Minibinder design against a plant ADP-ribosyl cyclase

The target is an ADP-ribosyl cyclase/cyclic ADP-ribose hydrolase from the flowering plant group Pentapetalae, possibly a single domain of it. Its site combines a largely hydrophobic surface, formed by helices and strands, with an exposed strand edge. All structures and binding outcomes here are computational estimates, and none has been measured.

Target sequence: MASTSTQIASSSYSYSTHGYDYDVFLSFRGEDTRKNFTDHLYSALVANGVRTFRDDEELERGEIITTELLDAIEKSKIFIVVFSKYYAHSKWCLNELVKIVDRLMVMRHTVLPIFYHVEPSEVRKQTGSYGEAFVNHEQDVDVEKEKVEKWKAALREAGNISGWHLHNQ

Starting 68-residue binder: MSEETIELLVKLLIAALSVFLPGGEEAEKRKKELVKEAKEKLENPEIAYGFVLKVNPNIRIGVDVMKN

Modelled complex:
Amino acid sequence: MASTSTQIASSSYSYSTHGYDYDVFLSFRGEDTRKNFTDHLYSALVANGVRTFRDDEELERGEIITTELLDAIEKSKIFIVVFSKYYAHSKWCLNELVKIVDRLMVMRHTVLPIFYHVEPSEVRKQTGSYGEAFVNHEQDVDVEKEKVEKWKAALREAGNISGWHLHNQ
Amino acid sequence: MSEETIELLVKLLIAALSVFLPGGEEAEKRKKELVKEAKEKLENPEIAYGFVLKVNPNIRIGVDVMKN
Repeated sequence: MASTSTQIASSSYSYSTHGYDYDVFLSFRGEDTRKNFTDHLYSALVANGVRTFRDDEELERGEIITTELLDAIEKSKIFIVVFSKYYAHSKWCLNELVKIVDRLMVMRHTVLPIFYHVEPSEVRKQTGSYGEAFVNHEQDVDVEKEKVEKWKAALREAGNISGWHLHNQ
Repeated sequence: MSEETIELLVKLLIAALSVFLPGGEEAEKRKKELVKEAKEKLENPEIAYGFVLKVNPNIRIGVDVMKN
């Protein structure tokens, strides 16, 4: 019995022993974009047959990344990250992003950042609202400095995924 | 980048652009222009890292094209 992705053109009906469970993983700050953008994007993707994982931010349980979330990240082919004004104010979003970027560096996953009413440089360099978020994080006695640096590095990588800044220099 | 990945990225861009550019004839024209730009860049072997699509002044979509 052949096993592959769910695409009809590449395989027969069978379970898949490898490949991806999701075509797309959506990372976003629900408070910023759920009603205005992310719900609409999710609906459009599903309507077009795109298997999409959407982390339900309303089920956030502090800062602990769940096994389900880690599994979804491991089994997703493309990552859409919606960088909105207050994305970096969420420790959950930042922890998730670190995991996404770690996968990109090892497994060559594709990331598609959407800069939603923010400049790519604000994300990459942590300026504007992103800078304000890190003033708060750096003052938080419960947050280790190494974790803050990992968050900053992940934003720098995700904000520079296109190579846009290096190419224009 | 594989043909399958390019096809999926194009599908994703069309879905995202439909959310950002709703409406009639002008919106469809703009979407087609952006999709064409993206496809040309995705298929261009000289682009080794990525590019950014400027949808409007407030929204940009980055596309990672890293290959090995």

The binder's first helix lies across the hydrophobic surface, from target Ile78 to Phe37, while its second strand pairs with the target's backbone between Val111 and His117. Each variant is made from and compared with the parent sequence, the best design up to that point.

The first variant combines Leu9 to Ile with Met66 to Pro. Leu9, on the first helix, touches target Ile78, Thr110 and Leu112, while Met66 sits in a loop without a stable target contact. The variant is predicted to bind far worse, and no reliable complex emerges. Both mutations restrict local flexibility, but the original contacts do not explain so large a loss.

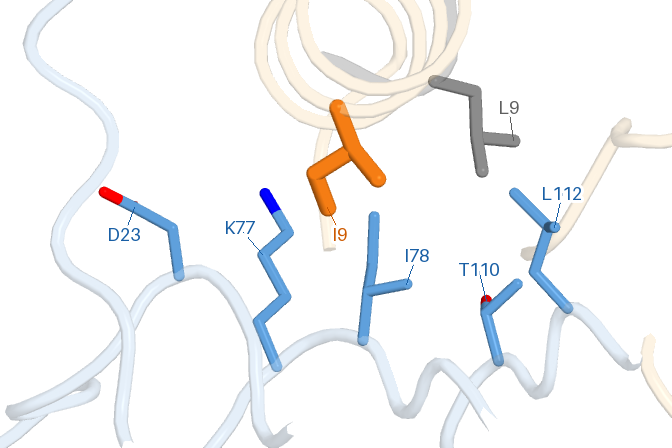
Binder Leu9 to Ile near target Ile78, Thr110 and Leu112, with the old side chain gray, the new one orange and target residues blue. The close-ups each come from a single predicted structure, whose polar contacts are dashed; the text counts only contacts that most of the models share.

The next variant carries Val19 to Ile, Phe51 to Glu and Ile59 to Leu. Val19, on the first helix, meets target Phe37, His40 and Leu41; Phe51, on the first strand, forms a backbone hydrogen bond with target Ser162; and Ile59, on the second, rests against target Tyr116. Predicted affinity falls sharply, with no dependable binding mode. Replacing an aromatic ring with a charge is the most drastic change, though any of the three could be responsible.

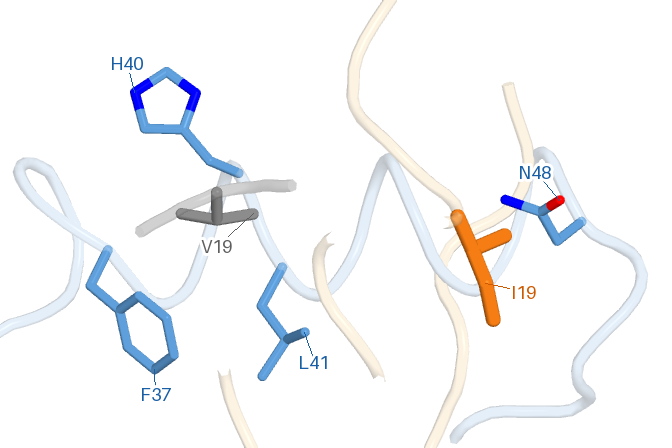
Binder Val19 to Ile beside target Phe37, His40 and Leu41.

Leu12 to Met is paired with Tyr49 to Gln. Leu12 sits against target Val24, Val50 and Ile78, and the loop residue Tyr49 touches target Gly163 and hydrogen-bonds to His167. This variant underperforms badly in silico and cannot be placed with confidence. Flexible methionine may fit the hydrophobic patch less snugly, or the tyrosine ring may be missed.

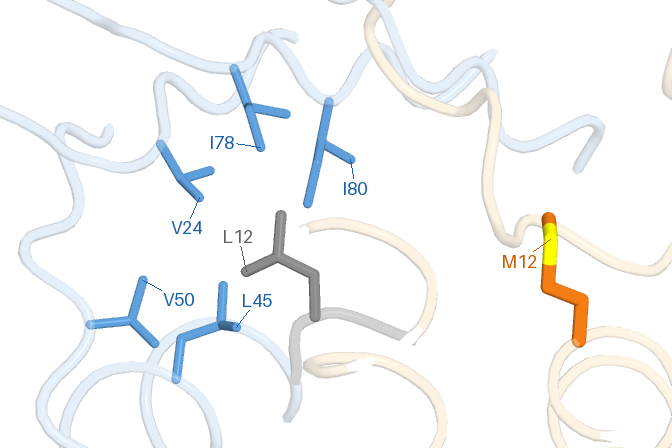
Binder Leu12 to Met among target Val24, Val50 and Ile78.

Arg60 to Tyr comes with Met66 to Pro, at the disengaged loop position. Arg60, on the second strand, pairs with the backbone of target Phe115, touches Phe115 and Pro120, and forms a salt bridge with Glu119. The variant is predicted to bind more tightly and becomes the parent sequence. Tyr60 keeps the backbone bond, hydrogen-bonds to Glu119 and lies against Phe115, Pro120 and Leu166, while Pro66 reaches target Arg108. A ring with a polar tip plausibly suits this mixed surface, although the two mutations cannot be separated.

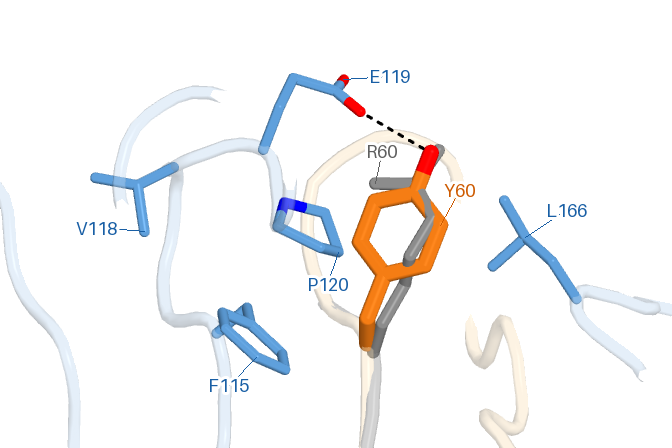
Binder Arg60 to Tyr beside target Phe115, Glu119, Pro120 and Leu166.

Phe51 to Tyr, Lys54 to Arg and Gly62 to Val follow. In the parent, Phe51 grazes target Ile161 and Ser162, Lys54 brushes target His167, and Gly62 forms a backbone hydrogen bond with target Pro113. The result is a much poorer predicted binder. The binder shifts, Tyr51 and Arg54 find no lasting contact, and Val62 bonds to the backbone of target His165 instead. The paired strands may leave no room for a branched side chain at position 62.

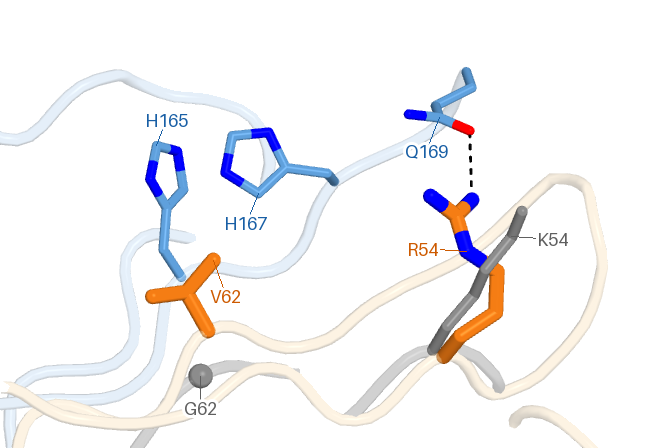
Binder Gly62 to Val and Lys54 to Arg near target His165, His167 and Gln169.

Another variant joins Arg30 to Lys, Phe51 to Met and Ile59 to Asp. Arg30, on the second helix, has no regular target contact, Phe51 is peripheral, and Ile59 leans on target Tyr116. It is predicted to bind far more weakly, and its placement is uncertain. Aspartate is a poor strand former and a poor partner for an aromatic face, making it a plausible cause.

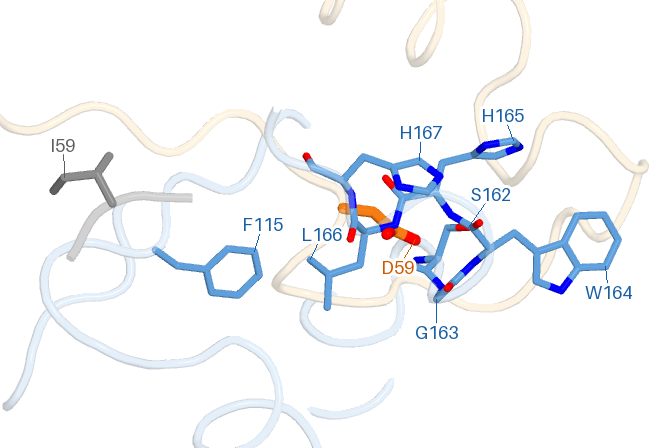
Binder Ile59 to Asp, with target Phe115 and Ser162 through His167.

Phe20 to Tyr and Phe51 to Trp enlarge two aromatic residues. Phe20, on the first helix, nestles among target Phe37, Ile114 and Tyr116, while Phe51 only skims the target. Predicted affinity drops steeply, leaving no credible complex. The added hydroxyl may be costly to bury, or the tryptophan may disturb the binder's own fold.

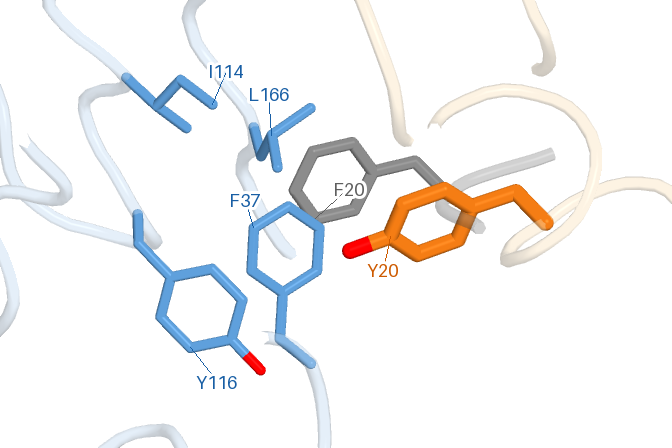
Binder Phe20 to Tyr near target Phe37, Ile114 and Tyr116.

Ala15 to Ile, Phe51 to Pro and Tyr60 to Thr are made together. Ala15 touches target Leu45, Phe51 lies at the interface margin, and Tyr60 spans target Phe115, Glu119, Pro120 and Leu166. The variant is predicted to bind much worse and yields no trustworthy arrangement. Each mutation has a possible cost: isoleucine may crowd the helix face, proline removes a strand hydrogen-bond donor, and threonine lacks tyrosine's reach.

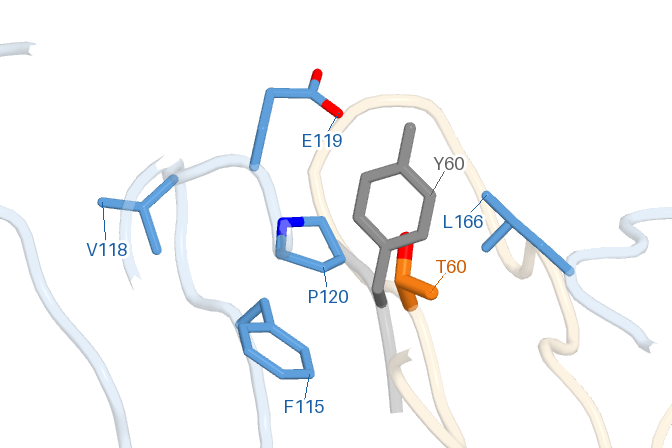
Binder Tyr60 to Thr beside target Phe115, Glu119 and Pro120.

Leu9 to Ile is then made alone, where the leucine touches target Ile78 and Thr110. It outperforms the parent sequence in silico and is carried forward. Ile9 keeps only the Thr110 contact, while binder Lys67 gains one with target Trp164 and binder Ile61 loses one with Leu112. These changes do not clearly explain the gain. Ile9 and Pro66, which fared badly together earlier, now coexist alongside Tyr60, suggesting that their effect depends on the surrounding sequence.

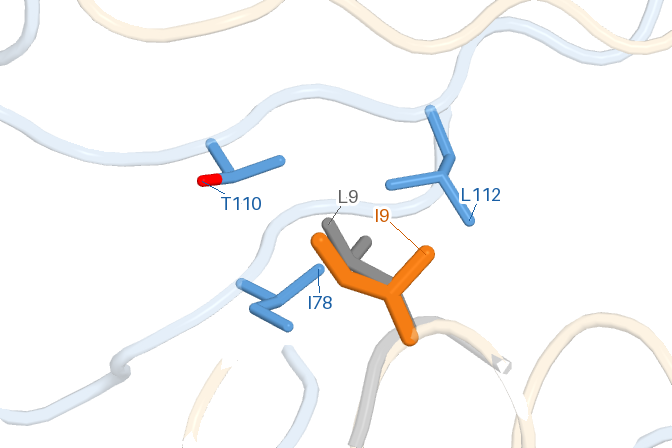
Binder Leu9 to Ile near target Ile78, Thr110 and Leu112.

Leu12 to Ser changes a residue now touching target Val24, Ile78 and Leu112. Predicted affinity falls a long way. Ser12 only grazes target Leu45, Asn48 and Val50, and the binder slides, separating its Thr5 from target Lys77 and its Leu8 from Asp23 and Ile78. This single mutation suggests that a well-fitting hydrophobic side chain here holds the helix in place.

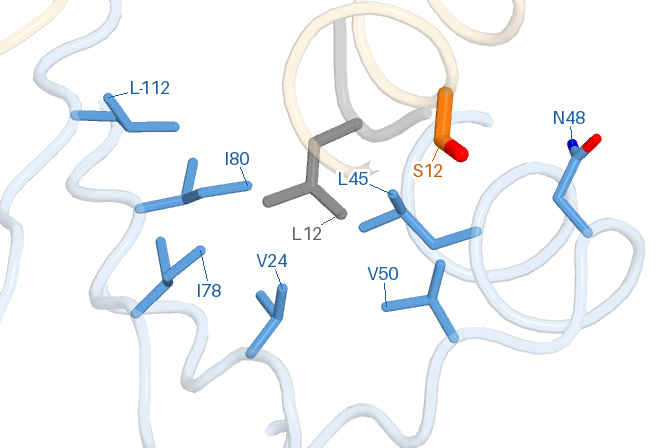
Binder Leu12 to Ser among target Val24, Leu45, Val50, Ile78 and Leu112.

Glu37 to Arg, Val52 to Glu and Tyr60 to Arg each alter charge. Glu37, on the second helix, has no persistent target contact, Val52 on the first strand touches target Ser162, and Tyr60 meets target Phe115, Glu119 and Pro120. This is a far poorer predicted binder, with no well-defined position on the target. Arginine at 60 was compatible with the starting complex, so the other mutations may contribute, particularly a charge replacing hydrophobic Val52.

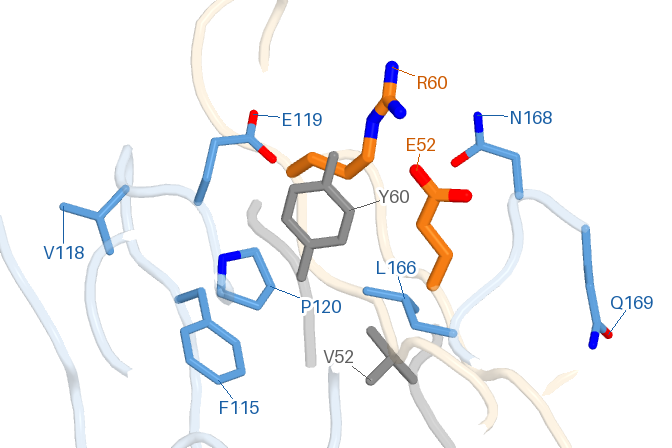
Binder Tyr60 to Arg and Val52 to Glu near target Phe115, Glu119 and Pro120.

Val52 to Ile is combined with Asn58 to Asp and Asp64 to Asn. Val52 contacts target Ser162, while Asn58 and Asp64 make backbone hydrogen bonds with target His117 and Val111 at opposite ends of the paired strand. Predicted affinity rises, and all three mutations enter the parent sequence. Both backbone bonds persist, Ile52 reaches target Phe115 and Pro120, and Asn64 lies against Ile161 and Trp164. A larger hydrophobic residue at 52 and a neutral one at 64 may suit these nonpolar neighbors, though neither is tested alone.

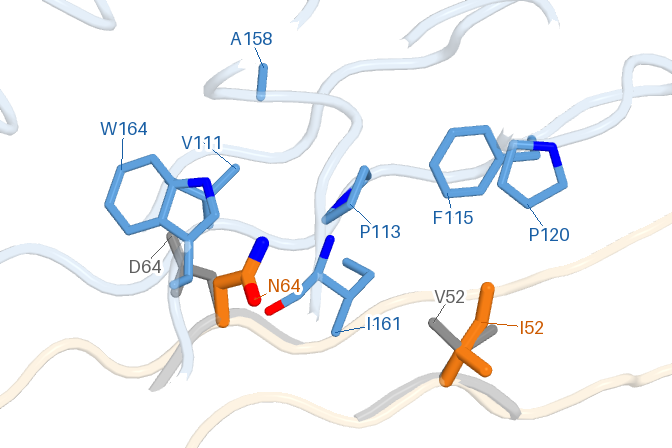
Binder Asp64 to Asn and Val52 to Ile, with target Phe115, Pro120, Ile161 and Trp164.

Leu12 to Pro replaces the side chain that now meets target Val24, Val50, Ile78 and Leu112. The variant is predicted to bind much more weakly. Pro12 retains only Val50, and binder Leu8 loses target Asp23 and Ile78. Proline probably both underfills the patch and distorts the helix.

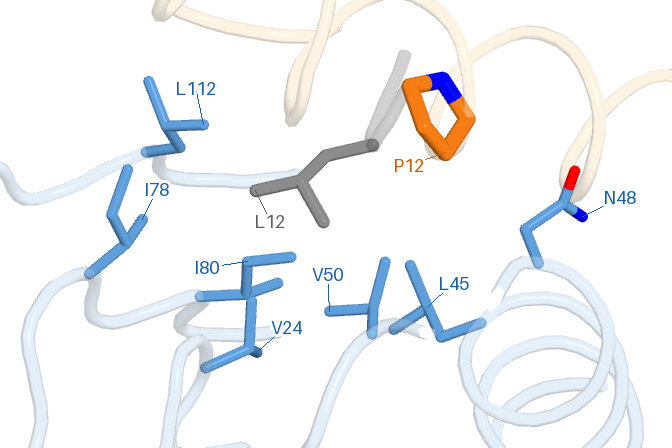
Binder Leu12 to Pro among target Val24, Val50, Ile78 and Leu112.

Leu8 to Glu is tried together with Leu12 to Pro. Leu8, one helical turn before Leu12 and its hydrophobic patch, touches target Asp23, Val50 and Ile78. The pair underperforms heavily in silico. The binder shifts, with Glu8 forming a salt bridge to target Lys77 and Pro12 touching Asn48 and Val50. The new ion pair apparently cannot make up for the lost hydrophobic packing.

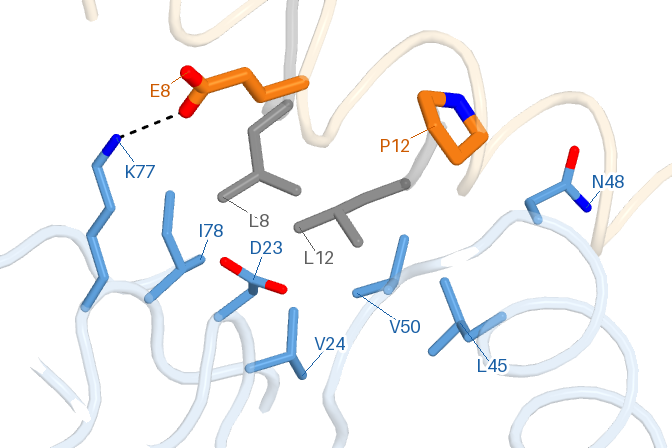
Binder Leu12 to Pro and Leu8 to Glu near target Asp23, Val50, Lys77 and Ile78.

Leu8 to Glu, at the position facing target Asp23, Val50 and Ile78, is also paired with Asn44 to Asp, in a loop with no consistent target contact. This variant is predicted to bind worse. Neither new residue engages the target, and binder Lys11, Leu12 and Ala15 each lose a contact. Glutamate likely loosens the helix, being ill suited to nonpolar neighbors and the acidic Asp23.

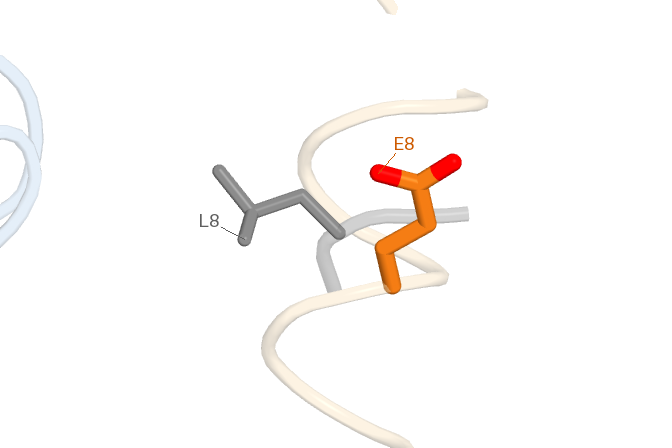
Binder Leu8 to Glu, with no target residue close enough to be drawn.

Phe20 to Leu swaps the ring among target Phe37, Ile114 and Tyr116 for an aliphatic side chain. Predicted affinity falls greatly. The binder adopts a different orientation, with Leu20 against target Asp23, Val50, Lys77 and Ile78. Hydrophobicity alone seems insufficient, and the size and flat shape of phenylalanine probably matter.

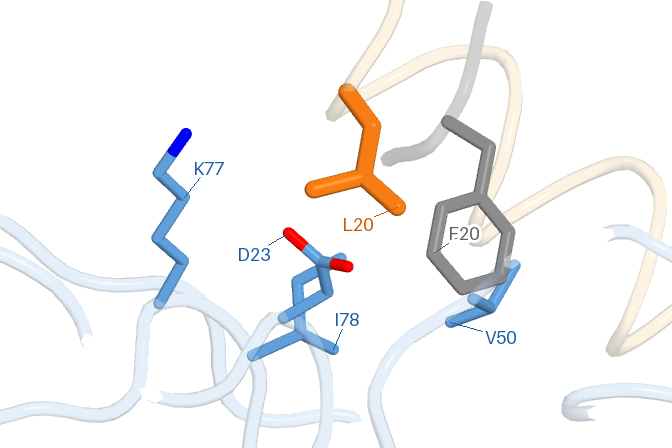
Binder Phe20 to Leu, with target Asp23, Val50, Lys77 and Ile78.

The best design overall carries Leu9 to Ile, Val52 to Ile, Asn58 to Asp, Arg60 to Tyr, Asp64 to Asn and Met66 to Pro. It is predicted to bind far better than the starting binder, through a confidently modelled interface.

Final sequence: MSEETIELIVKLLIAALSVFLPGGEEAEKRKKELVKEAKEKLENPEIAYGFILKVNPDIYIGVNVPKN

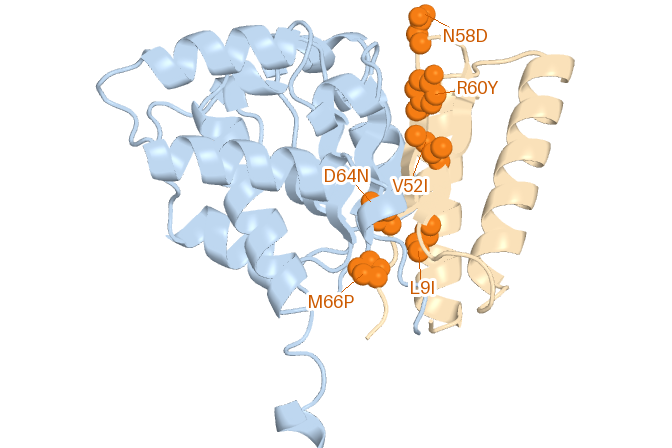
The final complex, with the target pale blue, the binder pale orange and side chains that differ from the start as orange spheres.

The predictions favor a binder that lays a hydrophobic helix face on this target and pairs a strand with its exposed edge. On the helix, the clearest preferences are leucine at 12, against target Val24, Val50, Ile78 and Leu112, and phenylalanine at 20, among target Phe37, Ile114 and Tyr116. Isoleucine at 9 is favored in the Tyr60 background, and leucine at 8 appears preferable to an acid.

Along the strand, the predictions favor intact backbone bonds from binder positions 58, 60, 62 and 64. Evidence from combined mutations points to tyrosine at 60 for target Phe115, Glu119 and Pro120, isoleucine at nearby 52, a hydrophobic residue at 59, glycine at 62 and neutral asparagine at 64. The models argue against serine or proline at 12, leucine at 20, and, less directly, charges at 8, 52 and 59. Phe51 is also safest retained, since every variant replacing it is a much poorer predicted binder, although none changes it alone.